# Antibody contacts on a Brucella winged helix-turn-helix regulator

A glutamate sits on a helix of this Brucella winged helix-turn-helix transcriptional regulator, placing a negative charge beside a greasy patch of leucine and proline. The starting antibody Fv spans that helix and a second, acidic patch where another helix runs into a loop.

Target: MTIHHNYSELNENALSTARFLVGFANPTRLRILSRLLDGECSVGDMAEWLNISQSALSQHLAKLRELQLVATRRHRQTIFYSAASPHIELLLSTLNGLRLPKADIQDINIGAYPRHA

Starting Fv: VH: DVQLQESGPSLVKPSQTLSLTCSVTGDSIKSGYWSWIRKFPGNRLEYMGYVRSADDTYYNPSLKSRISITRDTSKNQYYLDLNSVTTEDTATYYCANMRRYYWGQGTLVTVSA VL: DIVLTQSPATLSVTPGNSVSLSCRASQSVELFLHWYQQKSHESPRLLIKYVSQSLSGIPSRFRGRGRGTRFRLSINSVETEDFGMYFCQQLNMKSSTFGGGTKLEIK

This is the structural model for those sequences.
């Protein structure tokens, strides 16, 4: 058997890879991680930037902490979040170079006049 | 458009402190990694360090006891201070934000008696 | 302490020919390896980030490859504008190092 695409390391590490990707599989978390590449950010400033409630933001930050993608630092009564993995920028840079279809998928023209898919 | 511009003396005497300013227009230094790099006469590049906030700086270990990088967000400027210079500190100094792909034009600083 | 060793130190080439520049790291830097070009009296210019990702406006004749400790920058069909210094750079979350450089000059 000839293997043209050897992903043996990825296959062996599939659980860890999938867990890592969970941090990115959400529009809000993508925006959080992208902002943290520019430096640490307080919860209040982040909620304002994202235009969401602090309660909604807290759930995403908790997920990112669980996945070890962010770290915290306390200064007085304020908690700052920062990116905790150098792999975040590499993945986001790769994703930013893609031309993905928009979220809405156009209807497939089935049975219309002279053309079939 | 974003511009970074180095300013400061072109000649510094040994044992003095080299002080440079990077003026940033077109982007805010309130966030991001704002760094200094230097190029020696033999074309060797050396990363000197960055400032991101008062509590988040990094300095190259080879310079750690002599270097300070600070910022003033109200002026949108950041600074390099290098103490106790010698002729070996003669170089072209660049300010840069390498993660956003900004580089200044560079300024030659000669350390000579 | 990561050391980047570039070879050769000088590479003489006739325009139209192709070249490959080498960068070796003293320990694995994964994919956190970047390539800069610097022409006389200019600031360094980032050509390729993360080993192989070309910046906007960089000619397709520049290609990077490698992983871990061994990296190469290829320039296919060198043009007169390509002569100058080339540096590899390791950049992690807080620190950076540069290779010693390769001078690309006309033969």
């Amino acid at each position: 058997m000839t293997i043209h695409h050897n992903y043996s390391e990825l296959n062996e590490n599939a659980l860890s890879t999938a867990r890592f990707l969970v941090g990115f599989a959400n529009p809000t978390r993508l925006r959080i991680l992208s902002r943290l590449l520019d430096g640490e950010c307080s919860v209040g400033d982040m909620a304002e930037w994202l235009n969401i409630s602090q309660s909604a933001l807290s759930q995403h930050l908790a997920k990112l902490r669980e996945l070890q993608l962010v770290a915290t630092r306390r200064h007085r009564q304020t908690i700052f979040y920062s990116a905790a993995s150098p792999h975040i920028e590499l993945l986001l840079s790769t994703l930013n170079g893609l031309r993905l279809p928009k979220a809405d998928i156009q209807d497939i023209n089935i049975g219309a006049y002279p053309r079939h898919a | 458009d974003v511009q970074l511009q180095e300013s400061g003396p072109s000649l510094v005497k040994p044992s003095q402190t080299l002080s440079l300013t990077c003026s940033v227009t077109g982007d805010s230094i309130k966030s991001g990694y704002w760094s200094w790099i230097r190029k020696f006469p033999g074309n060797r590049l050396e990363y000197m360090g960055y400032v991101r906030s008062a509590d988040d700086t990094y300095y190259n270990p080879s310079l750690k006891s002599r270097i300070s990088i600070t910022r003033d967000t109200s002026k949108n400027q950041y600074y390099l201070d290098l103490n106790s210079v010698t002729t070996e500190d003669t170089a072209t100094y660049y300010c840069a934000n390498m993660r956003r792909y900004y580089w200044g034009q560079g300024t030659l600083v000669t350390v000579s008696a | 302490d990561i050391v980047l060793t570039q070879s050769p130190a000088t590479l003489s080439v006739t325009p139209g020919n192709s070249v490959s520049l080498s960068c070796r790291a003293s320990q694995s830097v994964e994919l956190f390896l970047h390539w800069y070009q610097q022409k006389s009296h200019e600031s360094p210019r980032l050509l390729i980030k993360y080993v192989s990702q070309s910046l906007s406006g960089i000619p397709s004749r520049f290609r990077g490859r490698g992983r871990g400790t061994r990296f190469r920058l290829s320039i296919n069909s060198v043009e007169t504008e390509d002569f100058g210094m080339y540096f590899c750079q390791q950049l992690n979350m807080k620190s950076s190092t540069f290779g010693g450089g390769t001078k690309l000059e006309i033969k």

All structures here are computed, and the effect of each substitution is inferred from the predicted interface, not measured. H: and L: mark the antibody's heavy and light chains, each numbered sequentially, and residues without a prefix belong to the target. Each variant is built on and compared with the template, the best design so far.

## CDR-H2 and the light-chain patch

H:R52E + L:L31A + L:F32N alters both chains. H:Arg52 lies against Gly39, L:Leu31 against Leu90, and L:Phe32 across Pro86, His87 and Leu90. The variant probably binds far less strongly. No reliable pose emerges, so its contacts are unknown. Stripping hydrophobic cover from Leu90 and bringing an acid toward Asp38 and Glu40 could each contribute.

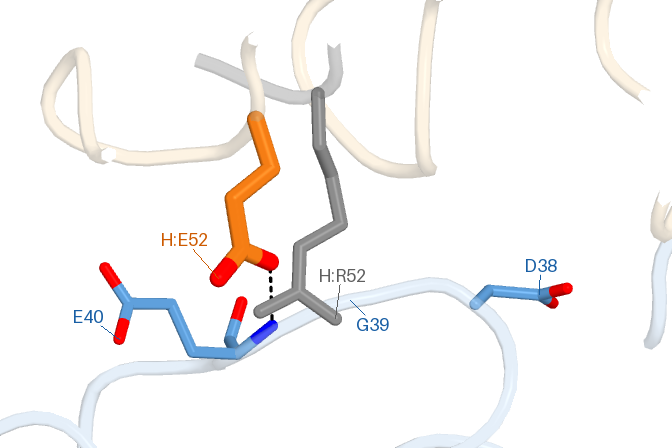
H:R52E near Asp38, Gly39 and Glu40, with the old side chain in gray, the new one in orange and target residues in blue. Dashes in these pictures mark polar contacts in a single prediction; the description keeps to bonds found in a majority of the models.

H:D55E lengthens an aspartate that forms a salt bridge with Arg73, on a target strand. It is expected to leave binding about as is, and the template stays. Glutamate makes the same bridge, so either acid seems able to reach.

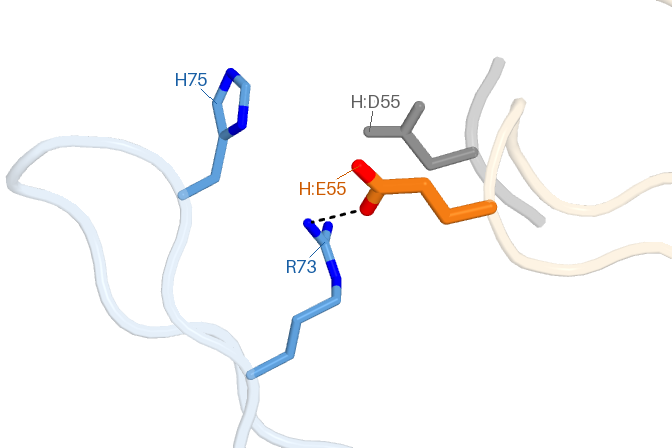
H:D55E with Arg73 and His75.

## The Glu89 helix and the Asp38 patch

L:Y50F removes the hydroxyl from a CDR-L2 tyrosine that hydrogen bonds to Glu89 and rests on Glu89, Leu90 and Ser93. With it present, the binder's hold is predicted to tighten, and the variant becomes the template. Phenylalanine gives up the hydrogen bond but covers the same residues. The ring appears to be what counts, and the hydroxyl may not repay the cost of shedding its water.

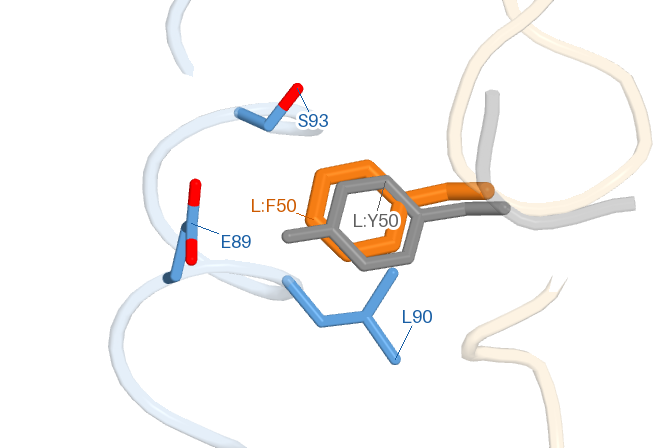
L:Y50F with Glu89, Leu90 and Ser93.

H:S31L + L:L91R replaces a CDR-H1 serine that only grazes Arg35 and Asp38, and a CDR-L3 leucine with no stable target contact. Modelled in complex, the variant is seemingly a much stronger binder, and both substitutions carry forward. H:Leu31 settles against Arg35 and Asp38, while L:Arg91 forms a salt bridge with Glu89. H:Arg99 gains a hydrogen bond to the Leu37 backbone, and H:Arg100 loses its packing against Asp38. Added surface contact and charge pairing are both plausible causes, and their shares cannot be separated.

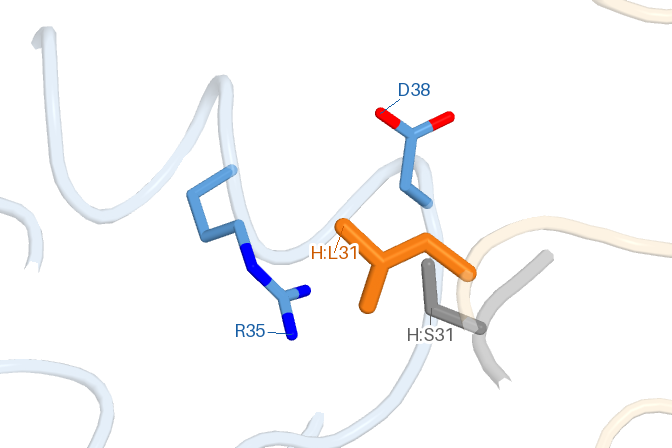
H:S31L with Arg35 and Asp38.

In H:Y33F + H:R99Y + L:K49S, the outgoing H:Tyr33 leans on Asp38 and Gly39, H:Arg99 bonds to the Leu37 backbone, and the framework residue L:Lys49 hydrogen bonds to Ser93. This variant probably binds much less strongly. H:Phe33 just brushes Leu37, H:Tyr99 lies against Glu89 without the backbone bond, and L:Ser49 makes no lasting contact. A salt bridge from H:Arg52 to Glu40 also disappears. Losing polar contacts and positive charge at an acidic site is a likely explanation.

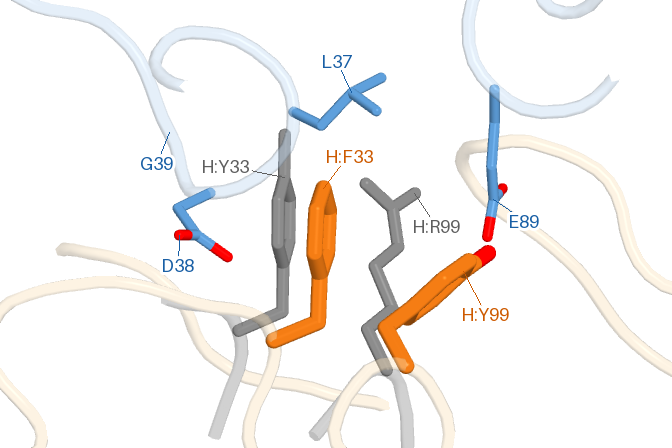
H:Y33F + H:R99Y with Leu37, Asp38, Gly39 and Glu89.

L:Q53W replaces a CDR-L2 glutamine that hydrogen bonds to Ser93 and Thr94. It is expected to weaken binding greatly. Tryptophan lies against Thr94 and Gly97 without those bonds, and H:Asp56 ends up near the like-charged Glu40. This hydroxyl-bearing stretch of helix seems better served by a compact amide than by a bulky ring.

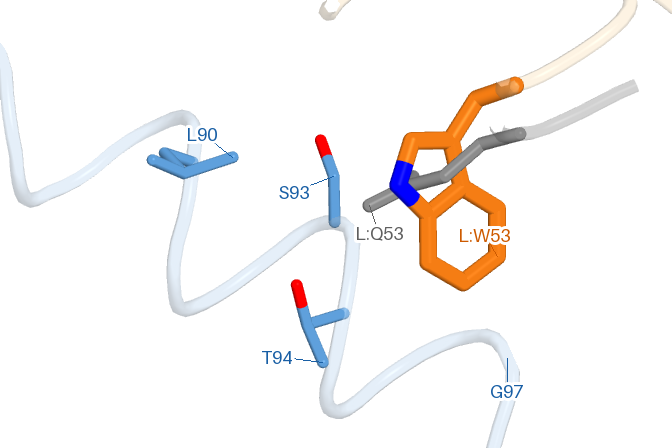
L:Q53W with Leu90, Ser93, Thr94 and Gly97.

## Around the Gly39–Glu40 loop

H:S53N + H:A54H + H:M98L changes residues in CDR-H2 and CDR-H3 that have no consistent contact with the target. With these in place, the modelled hold tightens, and all three join the template. H:Asn53 sits against Gly39 and hydrogen bonds to the Glu40 backbone. H:His54 hydrogen bonds to Glu40 and nestles against it and Phe80, while H:Leu98 still makes no steady contact. L:Met93 picks up Ala84, and H:Tyr33 and H:Arg52 ease off Gly39. Longer polar side chains probably help by reaching the loop, though no substitution is tested alone.

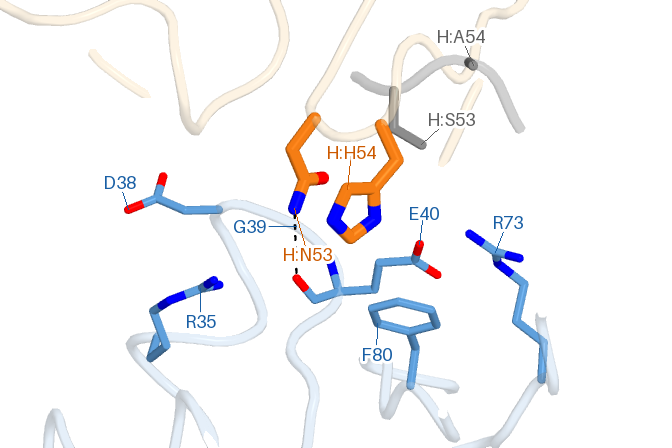
H:S53N + H:A54H with Arg35, Asp38, Gly39, Glu40, Arg73 and Phe80.

H:G32F + H:Y33L + H:R52S replaces a glycine that bonds to Asp38 backbone to backbone, a tyrosine resting on Asp38, and an arginine now only skimming Gly39 and Glu40. The modelled variant is seemingly a weaker binder. H:Phe32 keeps the backbone bond and leans on Asp38, but H:Leu33 and H:Ser52 lack stable contacts. H:Leu31 leaves Arg35, H:His54 leaves Phe80, and H:Arg99 trades its Leu37 hydrogen bond for simple packing. The redistributed bulk may unsettle the neighbouring loops.

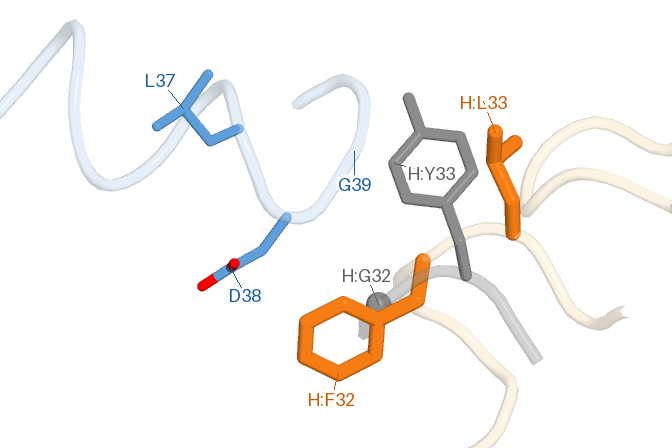
H:G32F + H:Y33L with Leu37, Asp38 and Gly39.

## CDR-H1, CDR-H3 and the light-chain loops

In H:L31F + L:F32L + L:F50L, the outgoing H:Leu31 touches Arg35, L:Phe32 covers Pro86, His87 and Leu90, and L:Phe50 covers Glu89, Leu90 and Ser93. The variant probably binds far less strongly. L:Leu32 misses His87, L:Leu50 misses Ser93, and H:Phe31 moves to Asp45. The heavy chain gains contacts, including a salt bridge from H:Lys30 to Glu48, but loses the H:Gly32–Asp38 and H:His54–Glu40 hydrogen bonds. Leucines may cover the helix less fully than rings, and the larger H:Phe31 may displace its loop.

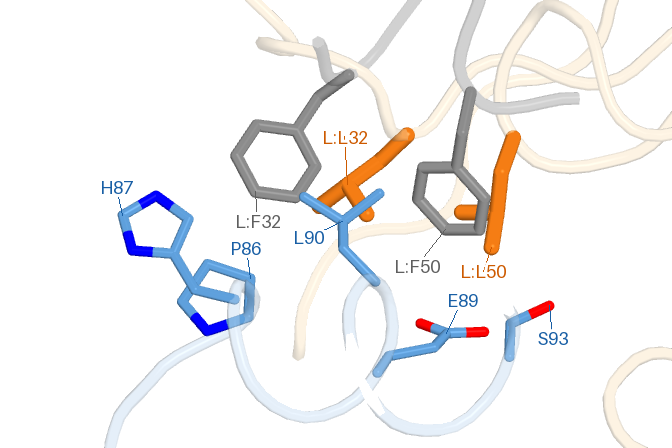
L:F50L + L:F32L with Pro86, His87, Glu89, Leu90 and Ser93.

H:Y33F + H:R99Y returns, this time with L:Lys49 intact. In this template H:Tyr33 touches Asp38, and H:Arg99 bonds to the Leu37 backbone while lying along Glu89. The pair is expected to weaken binding sharply. Again H:Phe33 hardly reaches Leu37, and H:Tyr99 contacts Glu89 without the backbone bond. The pair thus suffices for a large predicted loss without L:K49S. The tyrosine hydroxyl, the arginine's reach and charge, or both may be needed.

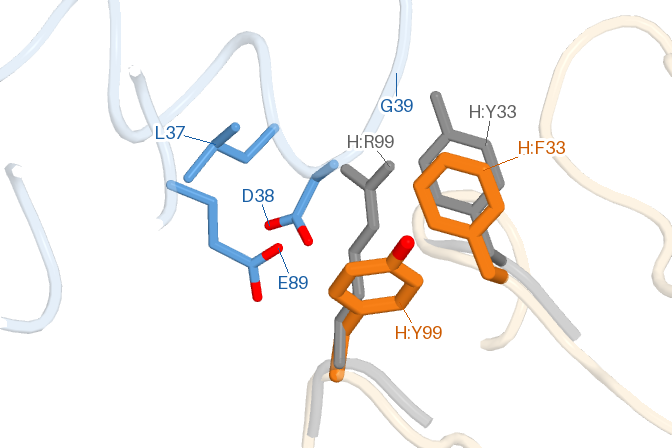
H:R99Y + H:Y33F with Leu37, Asp38, Gly39 and Glu89.

H:L31H + H:G32E + H:Y33W rewrites the CDR-H1 stretch in which leucine meets Arg35 and glycine and tyrosine meet Asp38. With these substitutions, the hold is predicted to loosen greatly. H:His31 shifts to Gly39, H:Glu32 presses against Asp38 without the backbone bond, and H:Trp33 finds no steady partner. H:Asn53 loses the loop and H:His54 loses Phe80. Repulsion between the acids, along with added bulk, plausibly pushes the heavy chain out of position.

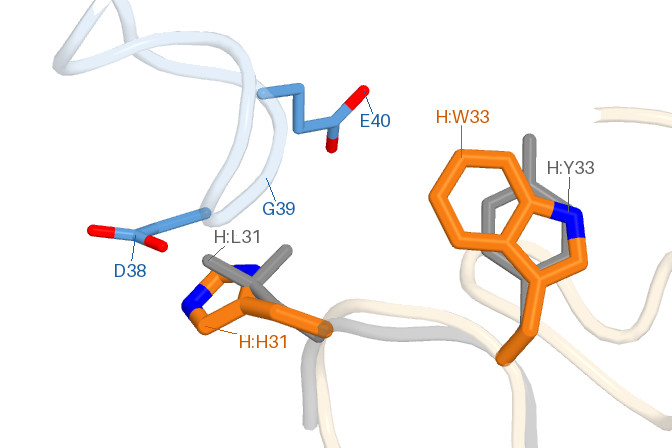
H:Y33W + H:L31H with Asp38, Gly39 and Glu40, the old binder superimposed on the new pose.

H:L31K + H:R99H + L:E30N replaces the leucine on Arg35, the arginine spanning Leu37 and Glu89, and a CDR-L1 glutamate that hydrogen bonds to His87. In the model, the variant is seemingly a far weaker binder. H:Lys31 still touches Arg35 but puts like charges together. H:His99 scarcely meets Glu89, L:Asn30 has no stable contact, and the salt bridge from L:Arg67 to Glu9 is lost. Repulsion and the missing polar contacts could all play a part.

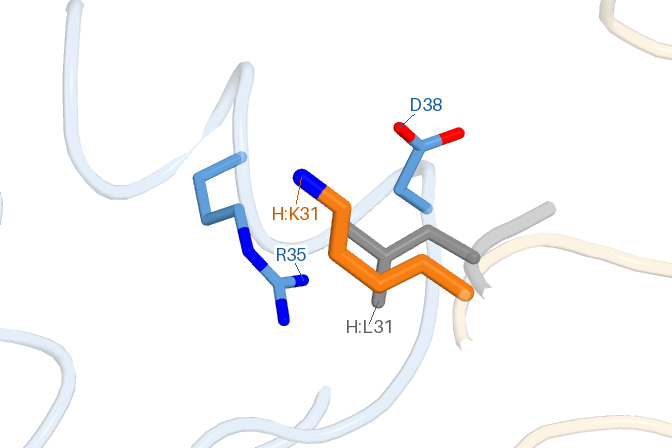
H:L31K with Arg35 and Asp38.

## Charged positions across the interface

H:R52E + H:R99S + H:R100N removes the arginine at the edge of Gly39 and Glu40, the one spanning Leu37 and Glu89, and the one in a salt bridge with Asp38. The variant probably binds much less strongly. H:Glu52 only grazes Gly39, H:Ser99 makes no steady contact, and H:Asn100 barely reaches Asp38. H:Asp56 also comes close to Glu40. The heavy chain likely depends on long, positive side chains to complement this acidic surface.

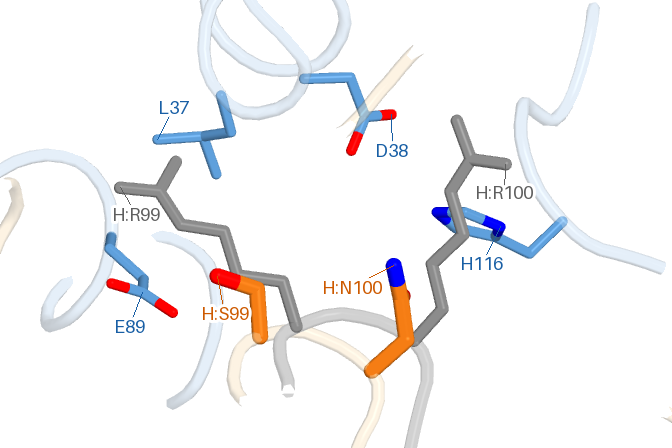
H:R99S + H:R100N with Leu37, Asp38, Glu89 and His116.

H:D56R reverses the charge of a CDR-H2 residue with no lasting target contact. It is expected to leave binding roughly unchanged and is not carried forward. H:Arg56 lies against the like-charged Arg73, while H:Arg99 forms a salt bridge with Glu89. These effects may offset each other, or this peripheral position may matter little.

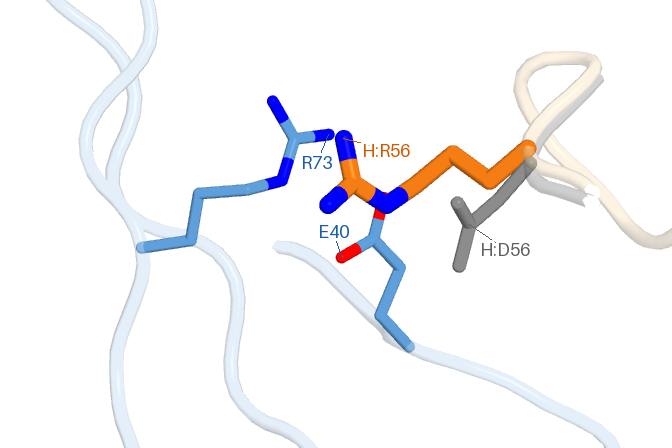
H:D56R with Glu40 and Arg73.

H:R52K + L:F50V + L:R91F changes the arginine skimming Gly39 and Glu40, the ring over Glu89, Leu90 and Ser93, and the arginine paired with Glu89. With these present, the predicted hold loosens drastically. The model gives no dependable pose from which to read contacts. Valine is much smaller than the ring, and phenylalanine cannot form a salt bridge, so poorer complementarity around Glu89 is a reasonable guess.

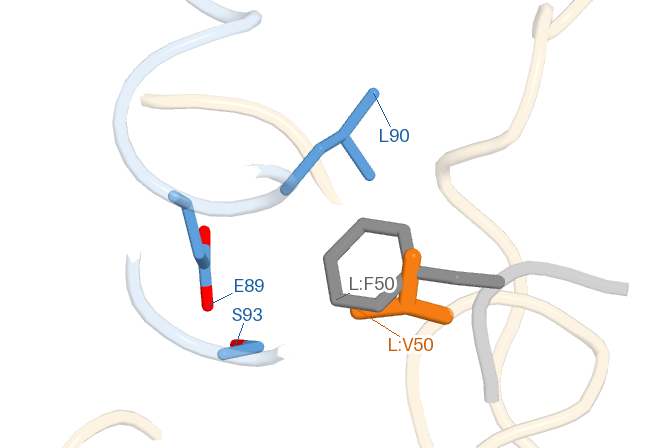
L:F50V with Glu89, Leu90 and Ser93.

## The whole interface

The best design carries H:S31L + H:S53N + H:A54H + H:M98L + L:Y50F + L:L91R. It is predicted to bind far better than the starting Fv, and its interface is modelled with confidence.

Final Fv: VH: DVQLQESGPSLVKPSQTLSLTCSVTGDSIKLGYWSWIRKFPGNRLEYMGYVRNHDDTYYNPSLKSRISITRDTSKNQYYLDLNSVTTEDTATYYCANLRRYYWGQGTLVTVSA VL: DIVLTQSPATLSVTPGNSVSLSCRASQSVELFLHWYQQKSHESPRLLIKFVSQSLSGIPSRFRGRGRGTRFRLSINSVETEDFGMYFCQQRNMKSSTFGGGTKLEIK

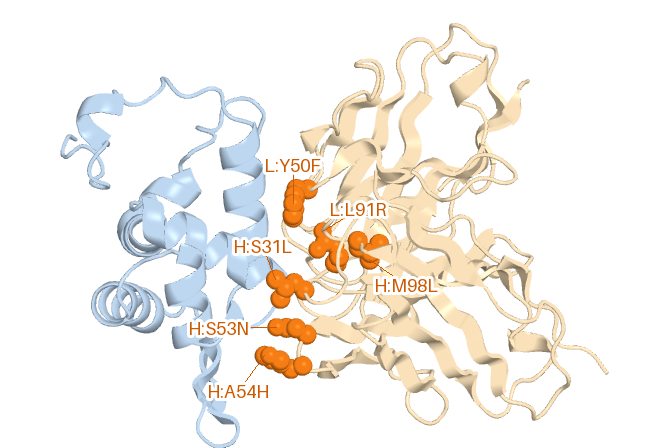
The whole final complex, with the target in pale blue, the binder in pale orange and side chains that differ from the start as orange spheres.

On the Glu89 helix, the predictions favor aromatic cover at L:32 and L:50, with phenylalanine preferred to tyrosine at L:50, and an arginine at L:91 to pair with Glu89. Ser93 and Thr94 suit a hydrogen-bonding glutamine at L:53.

Around Asp38, they favor leucine at H:31 against Arg35, glycine and tyrosine at H:32 and H:33, and arginines at H:99 and H:100 for the Leu37 backbone and the Asp38 carboxylate. Asparagine at H:53 and histidine at H:54 suit the Gly39–Glu40 loop. H:55 accepts either acid, and H:56 tolerates a charge reversal.

The predictions disfavor tryptophan at L:53, smaller side chains in place of the light-chain rings, loss of the CDR-H3 arginines, extra bulk in CDR-H1, and like charges facing Arg35 or Asp38. Apart from those at L:50, L:53, H:55 and H:56, these preferences rest on combined substitutions, so they are firmer for each patch than for any single position.